The target is a phage tail protein.

Target sequence: MTIQLGTTLRNALLDQIETTAGTAPKVQIRSGAQPANCAAADSGTLLAEITLDADWASAASAGVKTFTGLPKSAVASGTGTAAHYRFKDSAGTVTHMQGTVTATGGGGDMTIDNTSVASGQTVQITSWTITAPGA

Starting nanobody, with both chains numbered sequentially: EVQLVESGGGLVQAGGSLGLSCSASGLTLEILSSGWYRQAPGKQREFVARIHSSGSTLYADTVKGRFTISRDNAKNTVYLQMNSLKPEDTAVYYCSSEDSGRTRYWGQGTLVTVSS

Backbone model:
Amino acid sequence: MTIQLGTTLRNALLDQIETTAGTAPKVQIRSGAQPANCAAADSGTLLAEITLDADWASAASAGVKTFTGLPKSAVASGTGTAAHYRFKDSAGTVTHMQGTVTATGGGGDMTIDNTSVASGQTVQITSWTITAPGA
Amino acid sequence: EVQLVESGGGLVQAGGSLGLSCSASGLTLEILSSGWYRQAPGKQREFVARIHSSGSTLYADTVKGRFTISRDNAKNTVYLQMNSLKPEDTAVYYCSSEDSGRTRYWGQGTLVTVSS
């Protein structure tokens, strides 16, 4: 499939993430491989849950959505190796996105300060952006 | 020169309504993301509402269902309709827009006081 999307449309699609997820969404950092899709049940051990700011992203620009208020932290509730995230509404009910997690510089969709997580440790999201497909 | 100018603030009784306007010059609001923030005395500025260039909107939970953001592209103006006002809505309301270079512009603010 070679459908290309113009920049205005790509920005609009990315900005819909904010409108759909709402304010103060939750990011769960979890061990193990991510589920097959966002509709699938959560997998792995919940290592940390980070609640983002009410105003948690910039307007999309040049086909990129940048998450703001980073670095953002929470205290880990579990022990394990962080491998994926699940991004949910503020009630924690609907998973709107999921992707890979690595340490800073590891090339994951989201990065955190250290993927080796022990209960009681602070887990910090250090970077996160989304590039719209179809360029 | 970029300017954002808010108007429409004032004193209103609880349960009442008030409409705010934000007129822009030096910016084309149709292609930008614009919004409203508010700051009560002694508190941090907080997000109220945003309208994206596409027309999609986002509201803080504390105002959802009571406030409506809109934009008139012909007048280059963003509005905030505030209904069912509460004393807790008392604040200076600021208009803001973010351009593609990620520069955020702010107006000078308009005071809204909601009396009980």
């Amino acid at each position: 499939m070679t459908i290309q999307l113009g920049t205005t449309l790509r920005n609009a699609l990315l900005d819909q993430i904010e409108t759909t997820a709402g304010t103060a969404p939750k990011v769960q950092i979890r061990s193990g491989a991510q589920p097959a899709n966002c509709a699938a049940a959560d997998s792995g051990t919940l290592l940390a849950e980070i609640t983002l700011d009410a105003d948690w992203a910039s307007a999309a620009s040049a086909g990129v959505k940048t998450f703001t208020g980073l670095p953002k932290s929470a205290v880990a509730s579990g022990t394990g190796t962080a491998a994926h995230y699940r991004f949910k509404d503020s009630a924690g009910t609907v998973t709107h996105m999921q992707g890979t997690v690595t340490a800073t510089g590891g090339g994951g969709d989201m990065t955190i300060d250290n993927t080796s997580v022990a209960s009681g440790q602070t887990v910090q999201i250090t970077s996160w952006t989304i590039t719209a497909p179809g360029a | 020169e970029v300017q954002l100018v808010e108007s429409g603030g004032g004193l209103v009784q609880a349960g009442g309504s008030l409409g705010l306007s934000c007129s822009a010059s030096g910016l084309t609001l149709e292609i930008l993301s614009s919004g409203w923030y508010r700051q009560a005395p002694g508190k941090q500025r907080e997000f109220v509402a945003r309208i994206h260039s596409s027309g999609s909107t986002l509201y803080a939970d504390t105002v959802k269902g009571r406030f409506t953001i809109s934009r008139d592209n012909a007048k280059n103006t963003v509005y905030l309709q505030m209904n069912s006002l509460k004393p807790e809505d008392t604040a200076v309301y600021y208009c803001s827009s973010e351009d593609s270079g990620r520069t955020r512009y702010w107006g000078q603010g308009t005071l809204v006081t909601v009396s009980s």

All structures here are computed, and every effect we discuss is a prediction from a modelled interface, not a measurement.

## Histidine 52 to aspartate

We begin in the binder's CDR2 with histidine 52 to aspartate, and the mutant is predicted to bind less readily. His52 rests against the target's Asp15 and hydrogen-bonds to its Glu18. With aspartate, the complex has no reliable placement, so we cannot read off new contacts. A negative charge beside these acidic residues is a plausible cause. The starting design remains the parent sequence.

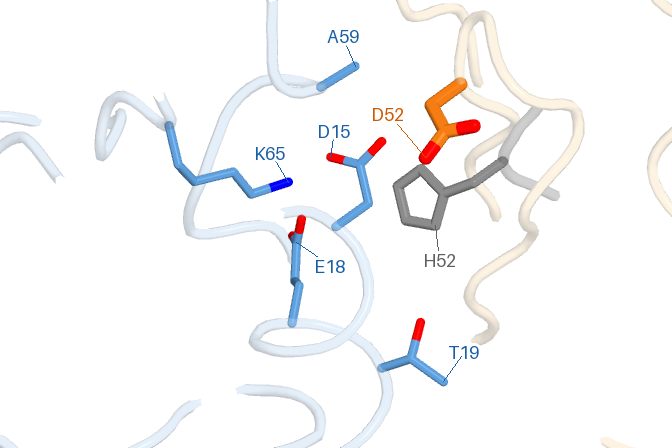
Histidine 52 to aspartate, with the old side chain gray, the new one orange, and target residues Asp15, Glu18, Thr19, Ala59 and Lys65 blue. Here and below, any dashes link polar atoms that lie close in one sampled model; the description keeps to bonds found in a majority of the models.

## Leucine 32 to lysine

Now leucine 32 to lysine, in CDR1: a far better binder, by prediction. Leu32 has no consistent contact with the target, and Lys32 only grazes the target's Ala59. Elsewhere, the binder's Phe47 gains packing against Ala54, and His52 against Glu18 and Ala59. The benefit may be indirect, through better seating of those residues or a positive charge approaching an acidic surface. This mutant becomes the parent sequence.

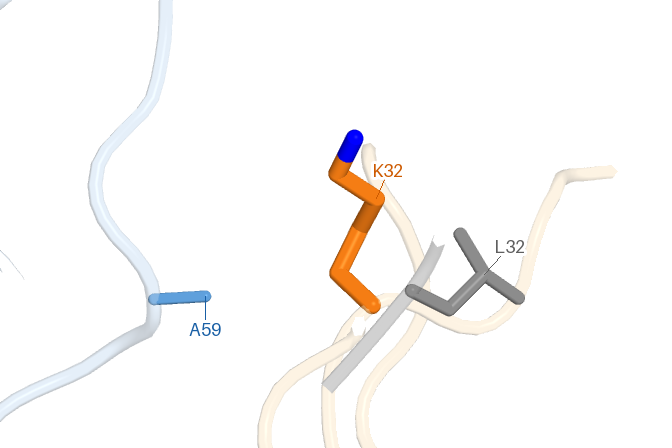
Leucine 32 to lysine, shown with the target's Ala59.

## Serine 54 to asparagine

If we change serine 54 to asparagine in CDR2, binding is expected to weaken sharply. Ser54 sits against Ala12 on a target helix and hydrogen-bonds to Asp15. The mutant yields no dependable binding arrangement. Asparagine can donate hydrogen bonds too, but its larger amide may not fit where the hydroxyl does. We keep serine.

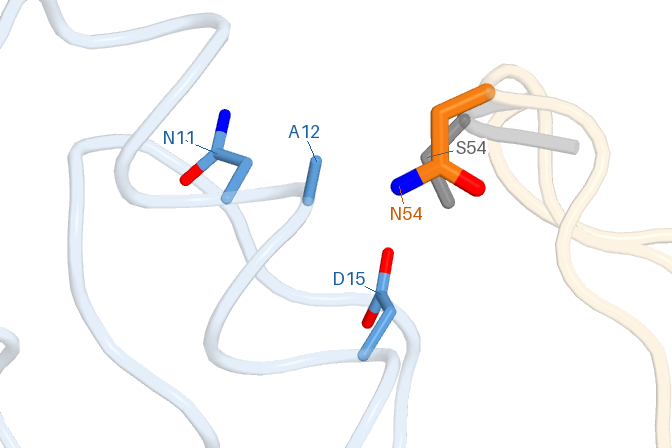
Serine 54 to asparagine, beside the target's Asn11, Ala12 and Asp15.

## Lysine 32 to phenylalanine

With lysine 32 to phenylalanine, the binder is predicted to engage the target much less readily. We give up only a light touch on the target's Ala59, yet the complex is no longer placed with confidence. Since leucine also fares much worse than lysine, this position seems to prefer a charged, flexible side chain to a hydrophobic one. Lys32 stays.

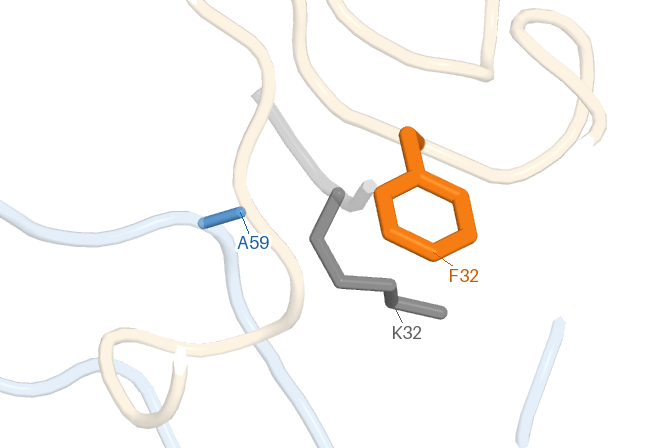
Lysine 32 to phenylalanine, near the target's Ala59.

## Arginine 50 to isoleucine

Next is arginine 50 to isoleucine in CDR2, probably a weaker binder in the model. Arg50 forms a salt bridge with the target's Asp55 and a hydrogen bond to the backbone of Ala57. Isoleucine can make neither and merely brushes Asp55. The binder's Arg104 picks up a salt bridge to Asp55, apparently without compensating, while its Ser56 loses hydrogen bonds to Asp15 and Thr19. We retain arginine.

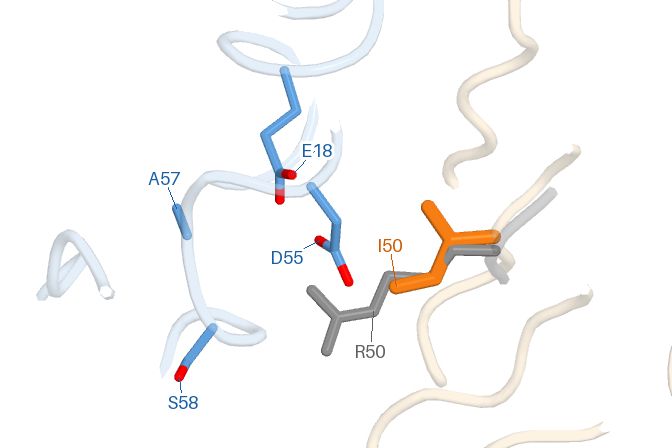
Arginine 50 to isoleucine, with the target's Glu18, Asp55, Ala57 and Ser58.

## Serines 54 and 56 to threonine

If serine 54 to threonine and serine 56 to threonine enter CDR2 together, predicted binding weakens. Thr54 keeps the hydrogen bond to the target's Asp15 and adds packing against Asn11. Thr56 hydrogen-bonds to Gln16, where Ser56 bonded to Thr19 and the Asp15 backbone. Farther away, the binder's Arg102 loses its packing against Ser58. The added methyl groups may shift the loop along the helix, but we cannot say which matters. Both serines stay.

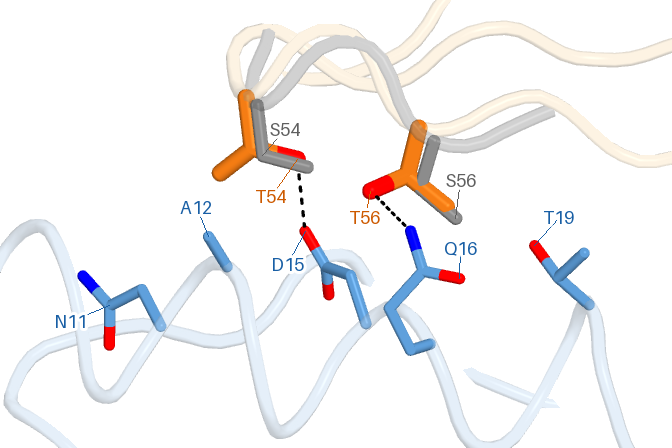
Serine 54 to threonine and serine 56 to threonine, with the target's Asn11, Ala12, Asp15, Gln16 and Thr19.

## Serine 53 to aspartate, tyrosine 59 to phenylalanine

This CDR2 mutant pairs serine 53 to aspartate with tyrosine 59 to phenylalanine, and it is predicted to bind more readily. Ser53 has no lasting target contact, whereas Asp53 lies near the target's Asp15, a pairing we would normally consider repulsive. Either aromatic residue at 59 just skims Thr23. The contacts do not explain the gain, and neither substitution can claim it alone. Both enter the parent sequence.

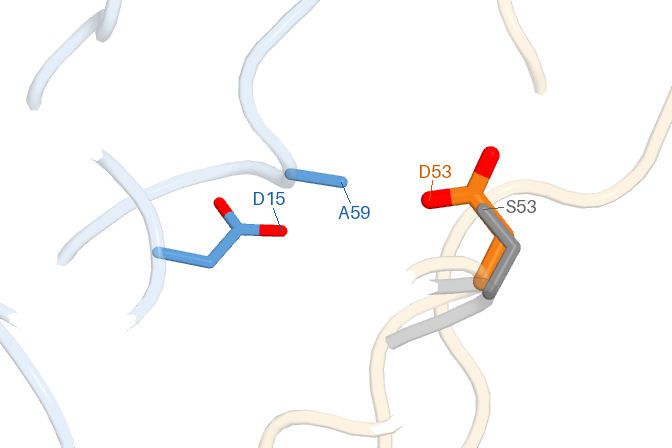
Serine 53 to aspartate, with the target's Asp15 and Ala59.

## Serine 54 to glutamate

Consider serine 54 to glutamate: the prediction is a poorer binder. Glu54 still lies against the target's Ala12 and Asp15, but the hydrogen bond to Asp15 gives way to neighboring negative charges. The binder's Ser56 also loses its hold on Asp15. Together with the asparagine mutant, this suggests that a small hydrogen-bond donor suits the site. The parent sequence is unchanged.

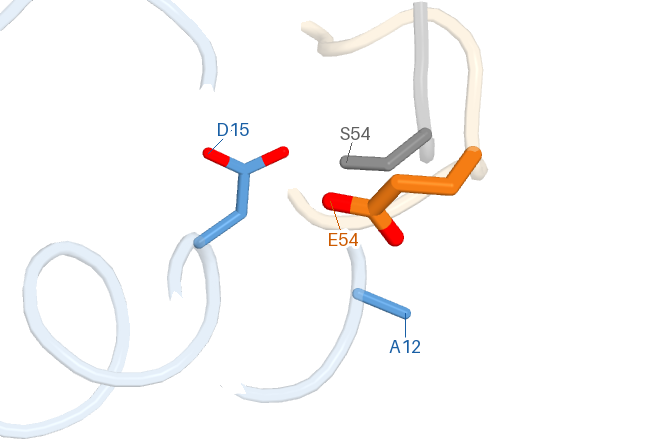
Serine 54 to glutamate, next to the target's Ala12 and Asp15.

## Histidine 52 to arginine, threonine 57 to isoleucine

If we introduce histidine 52 to arginine along with threonine 57 to isoleucine, binding is expected to decline. Arg52 replaces histidine's packing and hydrogen bond at the target's Glu18 with salt bridges to Glu18 and Asp55, and it reaches the Ala57 backbone. It also approaches the positively charged Lys65. Position 57 keeps its hydrogen bond to Thr19, which uses the binder's backbone. Repulsion or bulk at 52 could be the cost, though isoleucine may contribute. New salt bridges do not guarantee a gain, and we take neither substitution.

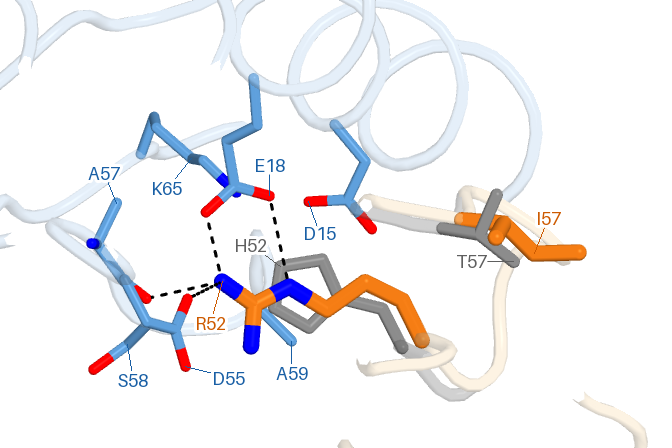
Histidine 52 to arginine and threonine 57 to isoleucine, with target residues including Glu18, Asp55, Ala57 and Lys65.

## Arginine 102 to lysine

Moving to CDR3, arginine 102 to lysine leaves the binder predicted to bind about as before. Both side chains lie against the target's Ser58. Arginine hydrogen-bonds to the Ala59 backbone, while lysine bonds to Thr66. Either long, basic residue seems able to find a partner on this loop surface. Arg102 remains.

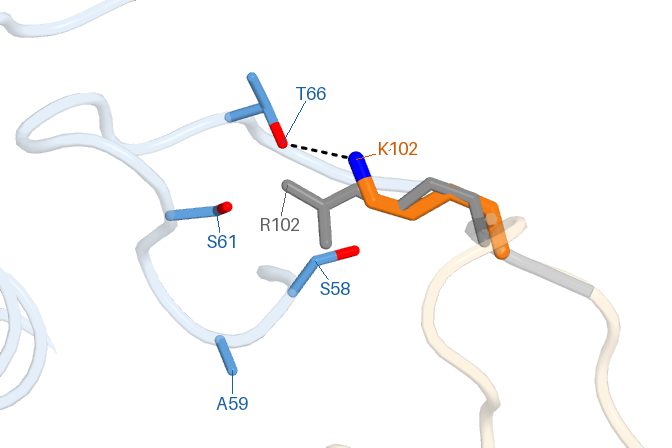
Arginine 102 to lysine, with the target's Ser58, Ala59, Ser61 and Thr66.

## Histidine 52 to glycine

For histidine 52 to glycine, the forecast is a much weaker binder. The parent's histidine touches the target's Asp15, Glu18, Ser58 and Ala59, spanning helix and loop, and hydrogen-bonds to Glu18. Glycine keeps none of this, and the binder's Ser56 loses its bonds to Asp15 and Thr19. The ring appears to fill a space that helps seat the surrounding loop. We keep it.

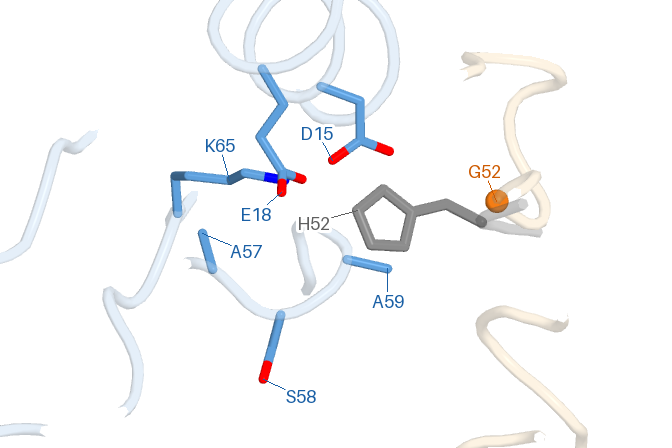
Histidine 52 to glycine, with target residues including Asp15, Glu18, Ser58 and Ala59.

## Aspartate 53 to arginine, serine 54 to aspartate

If aspartate 53 to arginine is combined with serine 54 to aspartate, predicted binding falls steeply. The model cannot settle on a complex. Arginine removes the like-charge pairing with the target's Asp15, but Asp54 would put another carboxylate where serine donated a hydrogen bond to that same residue. That fits the glutamate result, although we cannot separate the substitutions. Neither is kept.

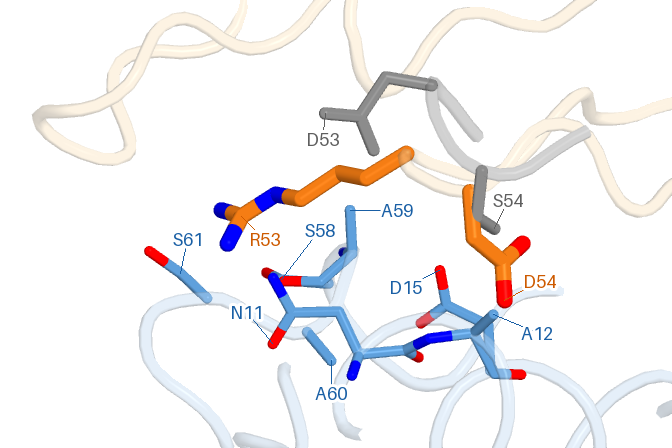
Aspartate 53 to arginine and serine 54 to aspartate, laid onto the parent's pose near target residues including Asn11, Ala12 and Asp15.

## Phenylalanine 59 to valine

After phenylalanine 59 to valine, the binder is expected to hold the target much as it did. Both residues make only glancing contact with the target's Thr23, so the aromatic ring seems to contribute little to this interface. With no clear gain, Phe59 stays in the parent sequence.

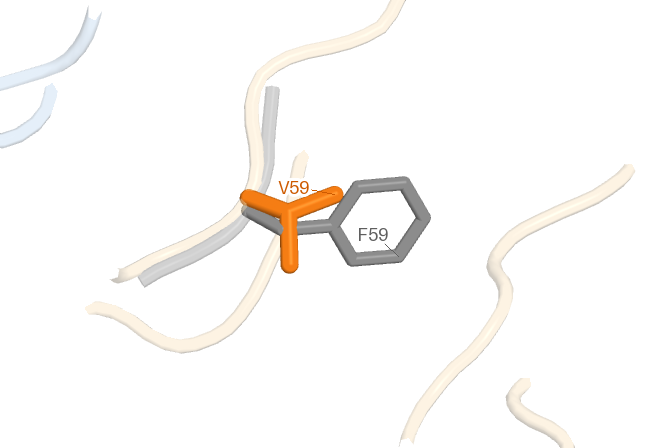
Phenylalanine 59 to valine, with no target residue close enough to be drawn.

## Aspartate 53 to tryptophan

Take aspartate 53 to tryptophan: probably a worse binder, according to the model. The charge near the target's Asp15 disappears, but tryptophan finds no stable contact in return. The contacts leave the decline unexplained, though a bulky ring might disturb the shape of CDR2. We carry on with Asp53.

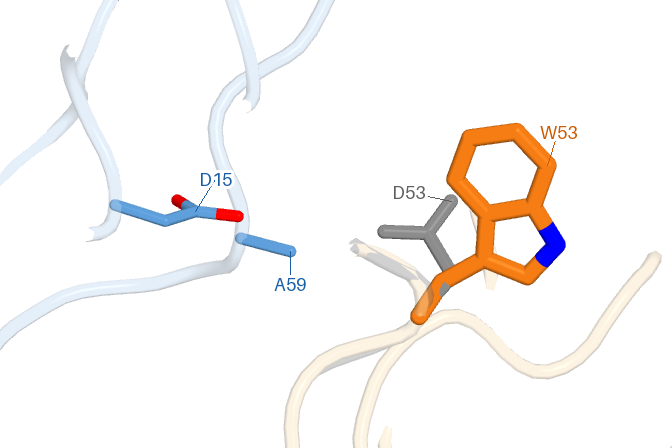
Aspartate 53 to tryptophan, with the target's Asp15 and Ala59.

## Serine 56 to glutamine, glutamate 98 to histidine

If we make serine 56 to glutamine in CDR2 and glutamate 98 to histidine in CDR3, binding is predicted to weaken greatly. Gln56 keeps a hydrogen bond to the target's Thr19 and trades the one to the Asp15 backbone for one to Gln16. His98 loses glutamate's hydrogen bond to Ser58 and finds no replacement. The binder's Arg50 also loses a salt bridge to Glu18. Contacts change at both helix and loop, so either substitution could be responsible. We adopt neither.

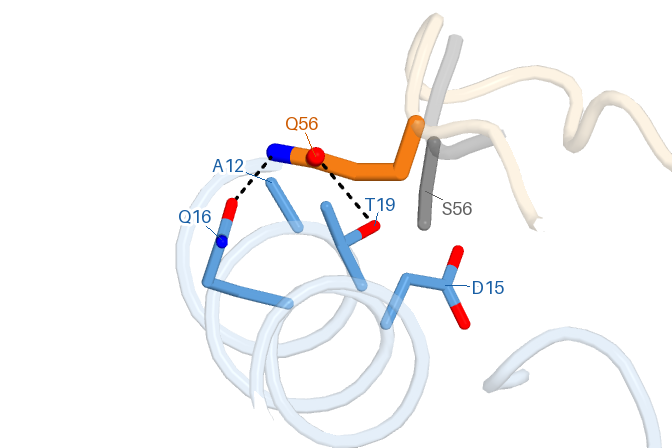
Serine 56 to glutamine, with the target's Ala12, Asp15, Gln16 and Thr19.

## Histidine 52 to leucine

With histidine 52 to leucine, the modelled binder attaches far less readily. Leucine still touches the target's Asp15 and Ala59, but loses Ser58 and both the packing and the hydrogen bond at Glu18. The binder's Ser56 shifts from Asp15 and Thr19 to Gln16. Bulk alone seems insufficient. Across the mutants at 52, histidine's combination of a compact ring and hydrogen bonding appears to fit best, and it stays.

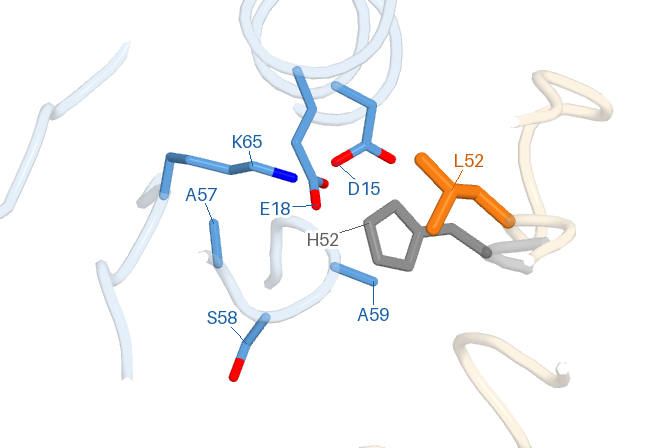
Histidine 52 to leucine, with target residues including Asp15, Glu18, Ser58 and Ala59.

## Arginine 104 to asparagine

Now arginine 104 to asparagine, in CDR3: the prediction is a better binder. Arg104 forms a salt bridge with the target's Asp55, while Asn104 makes no persistent contact. The binder's framework residue Tyr37 now lies against Asp55 and hydrogen-bonds to it. Meanwhile, Arg50 loses its bridge to Glu18, and Ser56 its bonds to Asp15 and Thr19. Perhaps removing the arginine relieves crowding around Asp55, although the mixed contact changes leave that uncertain. This becomes the parent sequence.

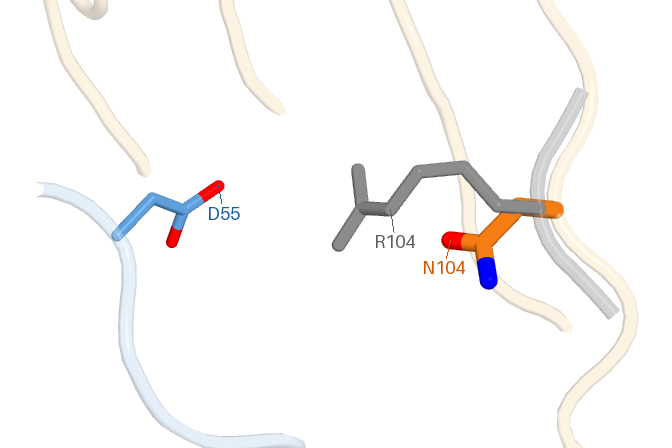
Arginine 104 to asparagine, with the target's Asp55.

## Serine 33 to glycine, arginine 50 to serine

If serine 33 to glycine in CDR1 accompanies arginine 50 to serine in CDR2, we get a large predicted loss of binding. No trustworthy arrangement of the complex emerges. Ser33 only grazes the target's Ala59, while Arg50 packs against Asp55 and forms a salt bridge that serine cannot replace. The isoleucine mutant makes Arg50 a likely suspect, but glycine could also loosen CDR1. We keep the parent sequence.

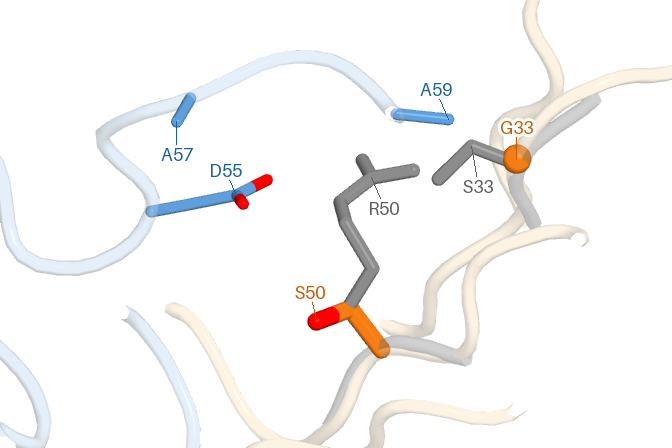
Serine 33 to glycine and arginine 50 to serine, laid onto the parent's pose with the target's Asp55, Ala57 and Ala59.

## The design and its target

The best design carries leucine 32 to lysine, serine 53 to aspartate, tyrosine 59 to phenylalanine and arginine 104 to asparagine. Its interface is modelled with confidence, and it is predicted to bind far better than the starting nanobody.

Its sequence is: EVQLVESGGGLVQAGGSLGLSCSASGLTLEIKSSGWYRQAPGKQREFVARIHDSGSTLFADTVKGRFTISRDNAKNTVYLQMNSLKPEDTAVYYCSSEDSGRTNYWGQGTLVTVSS

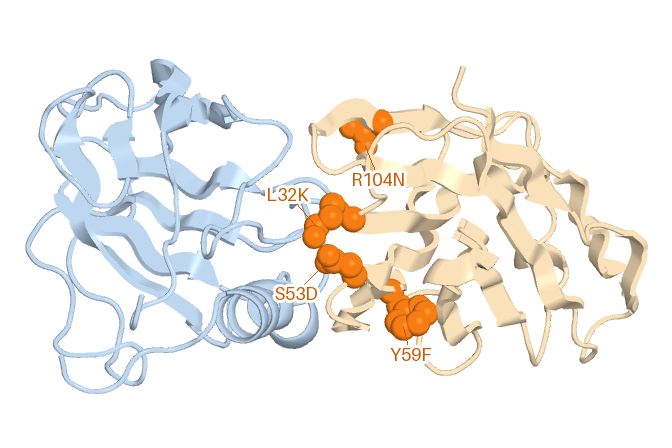
The whole final complex, with the target pale blue, the binder pale orange and the side chains that differ from the start as orange spheres.

So what does this target want? Along its acidic helix, the predictions favor histidine at binder position 52, hydrogen-bonding to Glu18, and a small serine at 54, donating to Asp15. At the target's Asp55, they favor a salt bridge from Arg50, supported by Tyr37 and Phe47, with asparagine preferred to another arginine at 104.

Around this core, the binder's Ser56 touches Asp15, the Thr57 backbone bonds to Thr19, and Leu58 covers Gly22 and Thr23. Glu98 hydrogen-bonds to the target's Ser58, and position 102 accepts arginine or lysine. At the edge, the predictions favor lysine at 32 and aspartate over tryptophan at 53, while 59 tolerates phenylalanine or valine.

They argue against hydrophobic residues at 32, giving up Arg50 or His52, and larger or acidic side chains at 54. They also caution against judging by charge alone, since the favored design gives up salt bridges and keeps an aspartate beside the target's Asp15.